Student: What surface does this minibinder cover on its target, a catechol 2,3-dioxygenase-like lactoylglutathione lyase family enzyme from Paenibacillus?

The target: MNQMGSAAIVTSYIYIPVSDANRSGAWYAKHLGFQWNPELGQNIELRTTTGVWMFMRTDYPLPSAEDTARRPVFGLQVSDIQALHQSLQEQGQQVSAITEDEGGSIFVLTDPDGNQIEIWGGWPNLR

The starting binder: MKRRYREYPFEFEITNPKGNSYLQVVNTLVDEDSDLTVEEVFELAAEQIKELMGSKVKVVLKDLYETRIVELN

Predicted complex (target, then binder):
Amino acid sequence: MNQMGSAAIVTSYIYIPVSDANRSGAWYAKHLGFQWNPELGQNIELRTTTGVWMFMRTDYPLPSAEDTARRPVFGLQVSDIQALHQSLQEQGQQVSAITEDEGGSIFVLTDPDGNQIEIWGGWPNLR
Amino acid sequence: MKRRYREYPFEFEITNPKGNSYLQVVNTLVDEDSDLTVEEVFELAAEQIKELMGSKVKVVLKDLYETRIVELN
């Protein structure tokens, strides 16, 4: 009868270290289009455009430049990597150059706390 | 009232089709009473990551950190 709505839930999420959830929440919403509700007051909940939950943690160590430069905290496929890169660059955000090869276009975006995000433009042959 | 879940902190190695790899901890909640094996939970978590990053990323389990019980409303 009604079993699916109250049954086992499998929900996946990631944590990201931040210094200030309001600053980072606004930053992710503005630059990457994530859902974040500022009216909840120190809201730690972010939701990506594909529905994945991310929780900001102020009690985790922030990344150091030496460690974070080698490994992104997550990757994100976007529909127009060139437009996003240009917009971020024009807004003074920390972005690497776009690199391209048979696997597509990639650049690294660094958030205000040093977390690195790998931005990937998808398959060149299908675009 | 409160629902109890087991949280699985999986450390994945994720490789995009360009060949770049990185490590990411993905936390997955499952009802405490669930019959799912660790492997089954991992496979479900991996499918969610592929939805975020594209269906052709490769996901390999590198480690599982200590699980814990989480209570939510």

Tutor: Mostly strands and neighbouring loops. The binder's second strand pairs with the target's backbone at Thr11 and Tyr13, its helix rests against target Val10 and Val52, and a loop reaches target Trp123. All structures and binding outcomes here are computed predictions, not measurements.

Student: Can I order p.Asn27Gln/p.Ala45Ile without worrying about losing binding?

Tutor: No, predicted binding drops. Binder Asn27 hydrogen-bonds to target Tyr13 and lies against Tyr13 and Tyr15, while binder Ala45, in the helix, grazes target Ser12. Larger side chains may crowd this area, but the variant has no reliable placement to show it.

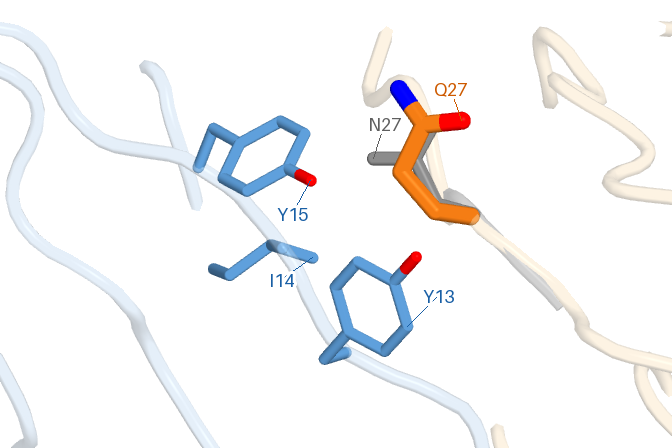
The change p.Asn27Gln, with the old side chain gray, the new one orange, and target Tyr13, Ile14 and Tyr15 blue. Throughout, dashed lines are the polar contacts of just the one model drawn; a bond that most other predictions lack is treated as absent in the text.

Student: Any binding benefit from p.Glu7Lys/p.Pro17Asp/p.Asp31Ala?

Tutor: None; it's a predicted liability. Binder Glu7 hydrogen-bonds to target Tyr13 and Tyr15, binder Pro17 meets target Trp123, and binder Asp31 is peripheral. Lysine cannot accept hydrogen bonds as glutamate does, which may matter, but the new arrangement is uncertain.

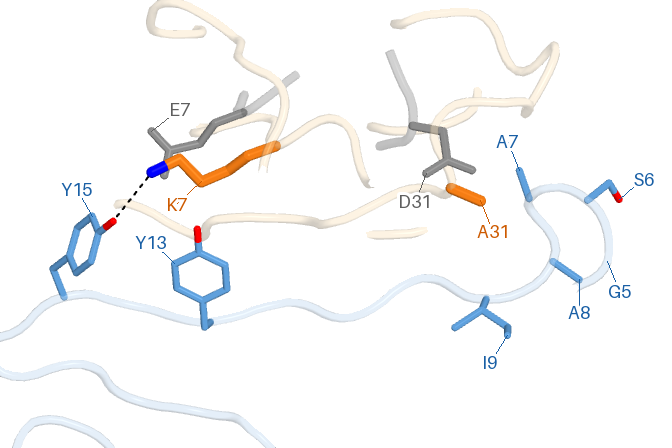
The changes p.Glu7Lys/p.Asp31Ala with target Ala7, Ile9, Tyr13 and Tyr15.

Student: Is binding gained or reduced with p.Leu23Val/p.Lys56Arg?

Tutor: Neither; the prediction is about the same, so the start remains the running best. The shorter valine loosens contact with target Arg71, and binder loop residue 56 only skims target Trp123 either way.

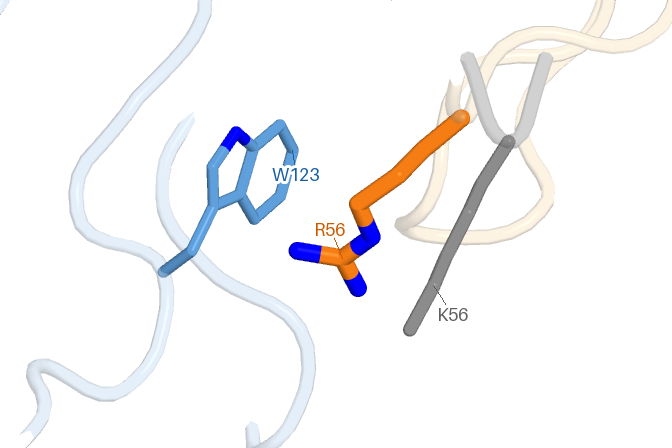
The change p.Lys56Arg with target Trp123.

Student: Can I safely order p.Asn27Val/p.Leu44Thr?

Tutor: No, binding is expected to fall. Valine lacks binder Asn27's hydrogen-bonding amide, and threonine offers target Val10 less hydrophobic surface than binder Leu44. Either could matter, but no dependable complex emerges.

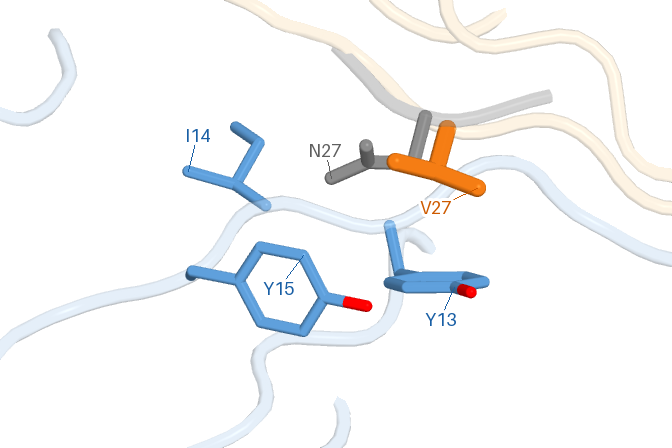
The change p.Asn27Val with target Tyr13, Ile14 and Tyr15.

Student: Any benefit from p.Pro17Glu/p.Thr28Gly?

Tutor: None; predicted binding is far worse. The binder loses Thr28's hydroxyl, which bonds to target Ser12, and the proline against target Trp123. Both changes may also loosen the backbone, though the binder's position is too uncertain to tell.

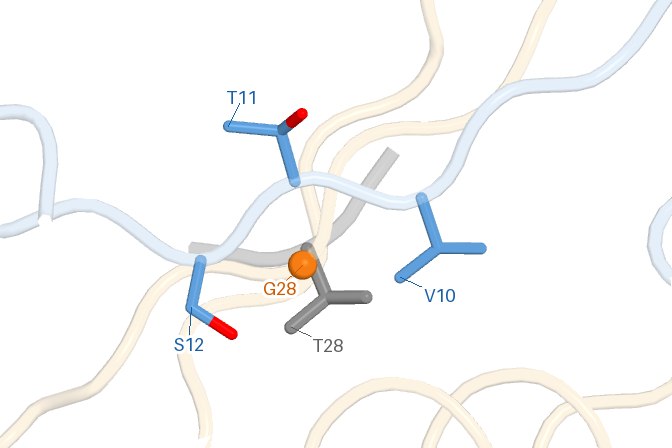
The change p.Thr28Gly with target Val10, Thr11 and Ser12.

Student: Is binding gained or reduced with p.Leu52Phe/p.Lys56Arg?

Tutor: Gained, in the prediction, making this the running best. In the binder's helix, Leu52 reaches only target Val52, whereas phenylalanine also meets target Thr48, Phe74 and Leu76. Binder Arg56 now rests on target Trp123, although contacts with target Tyr15 lapse. The earlier step containing Arg56 makes little difference, so the ring filling a largely hydrophobic patch is the likelier, though unproven, cause.

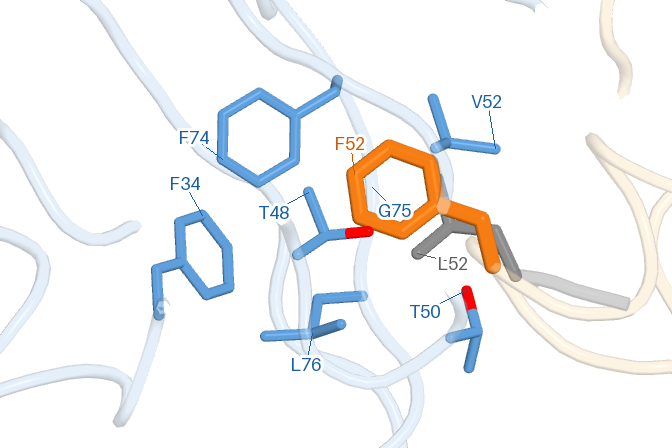
The change p.Leu52Phe with target Thr48, Val52, Phe74 and Leu76.

Student: Can I add p.Asn27Tyr without losing binding?

Tutor: Yes, modelled binding improves, and the change is kept. Binder Tyr27 preserves the backbone pairing and packing with target Tyr13 and adds contact with Tyr15. Its ring plausibly suits those aromatic neighbours.

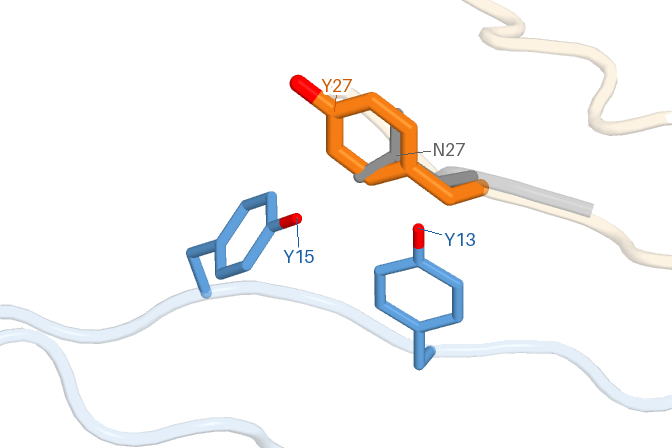
The change p.Asn27Tyr with target Tyr13 and Tyr15.

Student: Does p.Leu29Tyr/p.Leu44Pro bring any benefit?

Tutor: None; it's a large predicted loss, with no trustworthy placement. Binder Leu29 pairs with target Thr11 and leans on Tyr13, where tyrosine may fit poorly. Binder Leu44 has no steady target contact at this point, but proline could disrupt its helix.

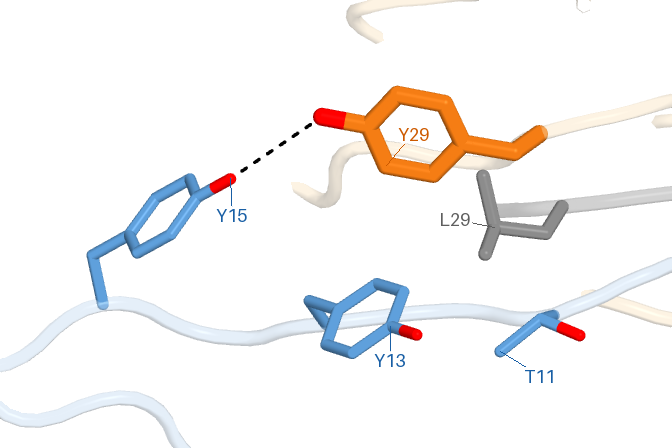
The change p.Leu29Tyr with target Thr11, Tyr13 and Tyr15.

Student: Is binding gained or reduced with p.Lys18Met/p.Asp31Pro/p.Val57Ile?

Tutor: Gained, as computed, and all three carry forward. Binder residue 18 keeps target Ile106 and trades Trp120 for Asp101. Binder Ile57 newly meets target Trp120, and binder Pro31 brushes target Ile9. Hydrogen bonds also appear from binder Tyr22 and Met53 to target Gly75 and Trp120, respectively. Better hydrophobic packing by the loops may help, but no change is isolated.

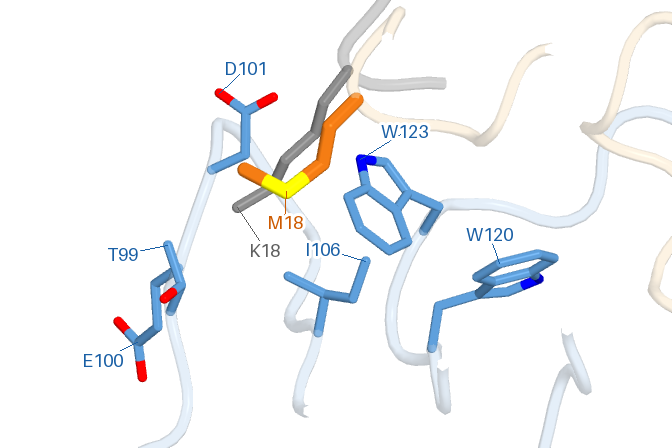
The change p.Lys18Met with target Asp101, Ile106 and Trp120.

Student: Can I order p.Phe52Arg/p.Met53Tyr without risking binding?

Tutor: No, predicted binding drops sharply. Binder Phe52 contacts target Phe34, Thr48, Val52, Phe74 and Leu76; arginine meets only Thr50, its charge probably unsuited to that patch. Binder Tyr53 still touches target Phe74 and Gly75, but loses Met53's backbone hydrogen bonds to target Gln77 and Trp120, forming one to Gly75 instead.

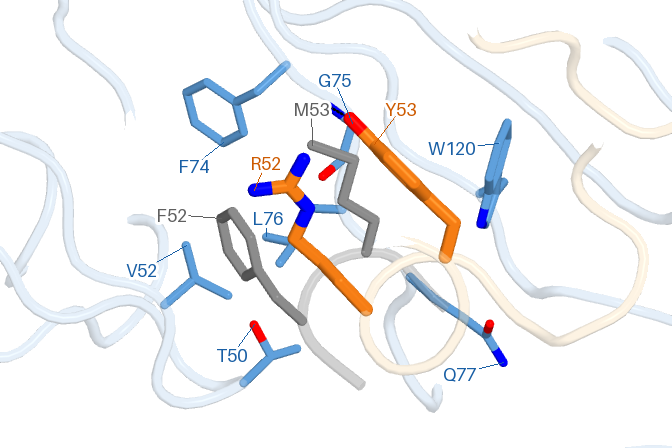
The changes p.Phe52Arg/p.Met53Tyr with target Thr50, Phe74, Gly75, Gln77 and Trp120.

Student: Any binding benefit from p.Val25Ile?

Tutor: No predicted benefit, no harm, and it isn't kept. Either side chain at this strand position scarcely reaches target Ile14.

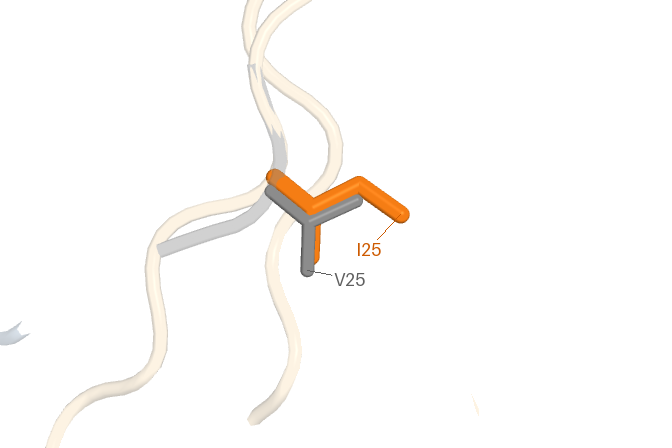
The change p.Val25Ile, with no target residue near enough to draw.

Student: Does binding rise or fall with p.Arg3Tyr/p.Ile57Met?

Tutor: It falls in the prediction. Binder residue 3 makes no lasting target contact in either form, and residue 57 still meets target Trp120. Binder Asn16 loses that tryptophan, but the contacts give no clear explanation.

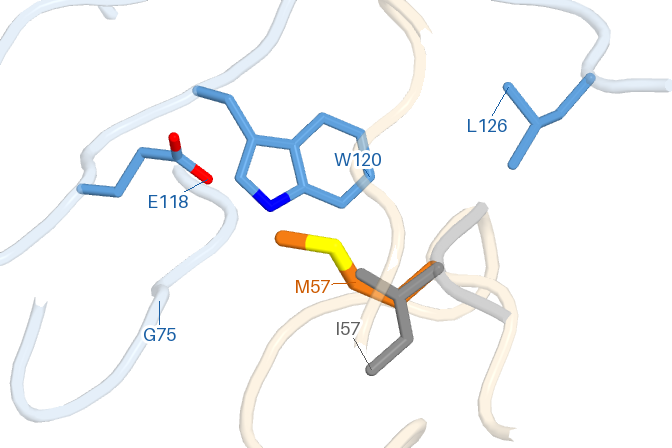
The change p.Ile57Met with target Gly75, Glu118, Trp120 and Leu126.

Student: Is p.Gln24Ile/p.Glu51Gln safe to order?

Tutor: Yes, binding is predicted to improve, and both join the running best. Before and after, binder residue 24 only grazes target Pro72 and Val73, as binder residue 51 does target Thr50. Isoleucine may favor the strand, but these contacts don't explain the gain.

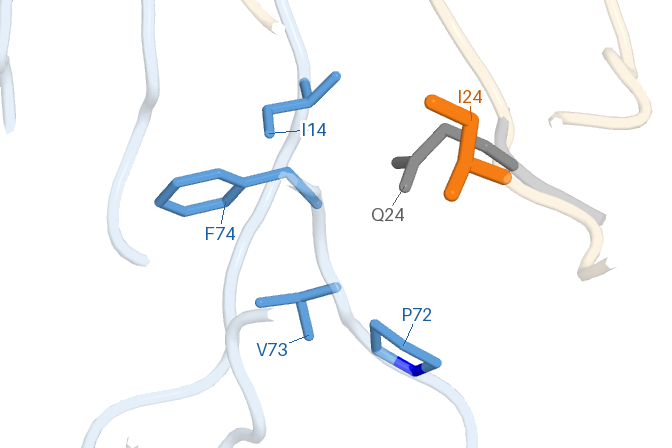
The change p.Gln24Ile with target Ile14, Pro72, Val73 and Phe74.

Student: Any benefit from p.Val25Ile/p.Val70Ile?

Tutor: Neither benefit nor harm is predicted, so both are left behind. Binder residue 25 still skims target Tyr13 and Ile14, and binder residue 70 stays off the interface. Contacts around target Val10 reshuffle.

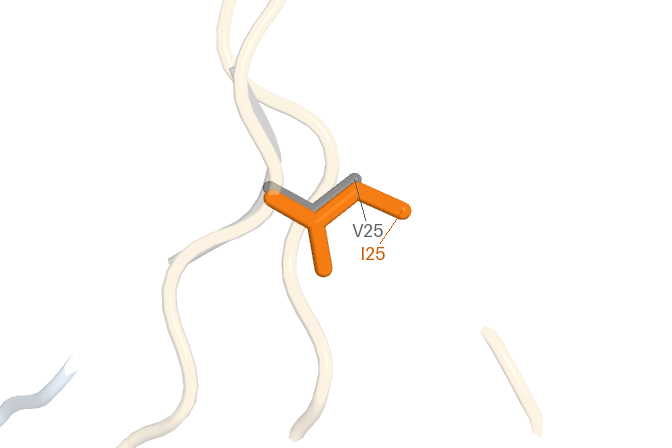
The change p.Val25Ile, shown without target residues because none is close enough.

Student: Is binding gained or reduced with p.Tyr27Ser/p.Asn73Ile?

Tutor: Reduced, as modelled. Binder Ser27 keeps the pairing with target Tyr13 but loses Tyr15, while the binder's terminal residue 73 has no steady contact either way. That again suggests the ring matters.

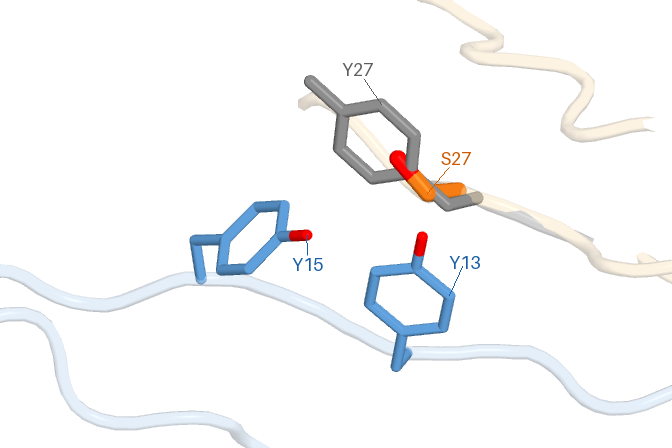
The change p.Tyr27Ser with target Tyr13 and Tyr15.

Student: Can I order p.Phe12Met/p.Arg56Gly without losing binding?

Tutor: Yes, predicted binding improves, and both are kept. Binder residue 12, in the first strand, stays off the interface. Binder Arg56 lies against target Trp120, whereas glycine just brushes Trp120 and Leu126. Glycine might let the loop relax, but the contacts alone don't account for this.

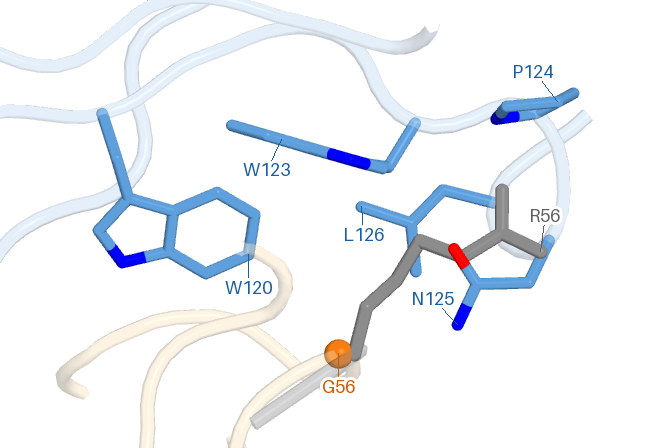
The change p.Arg56Gly with target Trp120, Trp123 and Leu126.

Student: Any binding benefit from p.Leu29Gly/p.Gly54Met?

Tutor: None; it's a computed liability. Binder Gly29 still pairs with target Thr11 but loses leucine's packing against Tyr13. Binder Met54 makes fuller contact with target Gln77, Trp120 and Trp123, yet binder Tyr22 loses target Phe74 and its bond to Gly75. The losses apparently outweigh the additions.

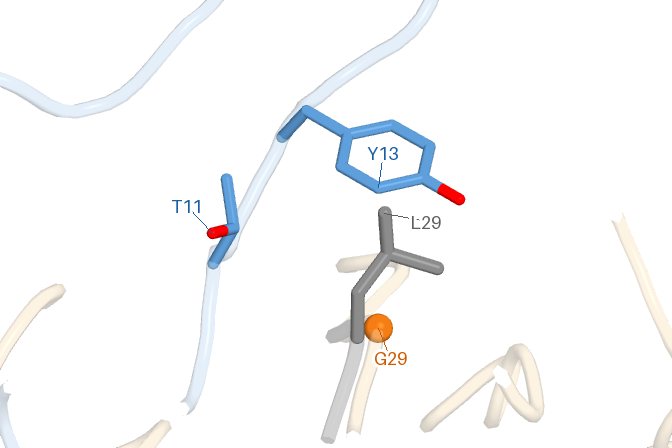
The change p.Leu29Gly with target Thr11 and Tyr13.

Student: Which design is best overall?

Tutor: The one carrying p.Phe12Met/p.Lys18Met/p.Gln24Ile/p.Asn27Tyr/p.Asp31Pro/p.Glu51Gln/p.Leu52Phe/p.Lys56Gly/p.Val57Ile. Its predicted binding is far better than the start's, and its interface is confidently modelled.

Its sequence: MKRRYREYPFEMEITNPMGNSYLIVVYTLVPEDSDLTVEEVFELAAEQIKQFMGSGIKVVLKDLYETRIVELN

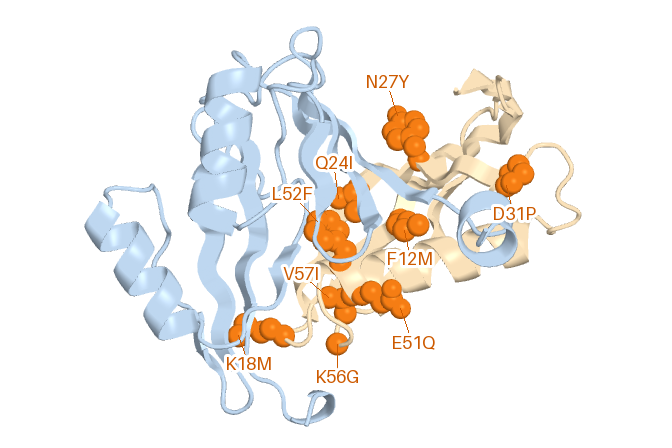
The whole final complex, target pale blue and binder pale orange, with side chains that differ from the start as orange spheres.

Student: So what does this target want from a binder?

Tutor: The predictions favor a strand paired with target Thr11 and Tyr13, bearing the binder's aromatic Tyr27, hydrogen-bonding Thr28 and hydrophobic Leu29. On the binder's helix, they favor Phe52 in the patch around target Phe74 and Leu76, Met53 beside it, and polar Gln48 bonding to target Val10 and Ser12. In the binder's loops, nonpolar Pro17, Met18 and Ile57 together cover target Ile106, Trp120 and Trp123.

They disfavor binders with arginine at 52, serine at 27, glycine at 28 or 29, or proline at 44. Those warnings all come from combined changes; only Tyr27 shows a predicted gain on its own.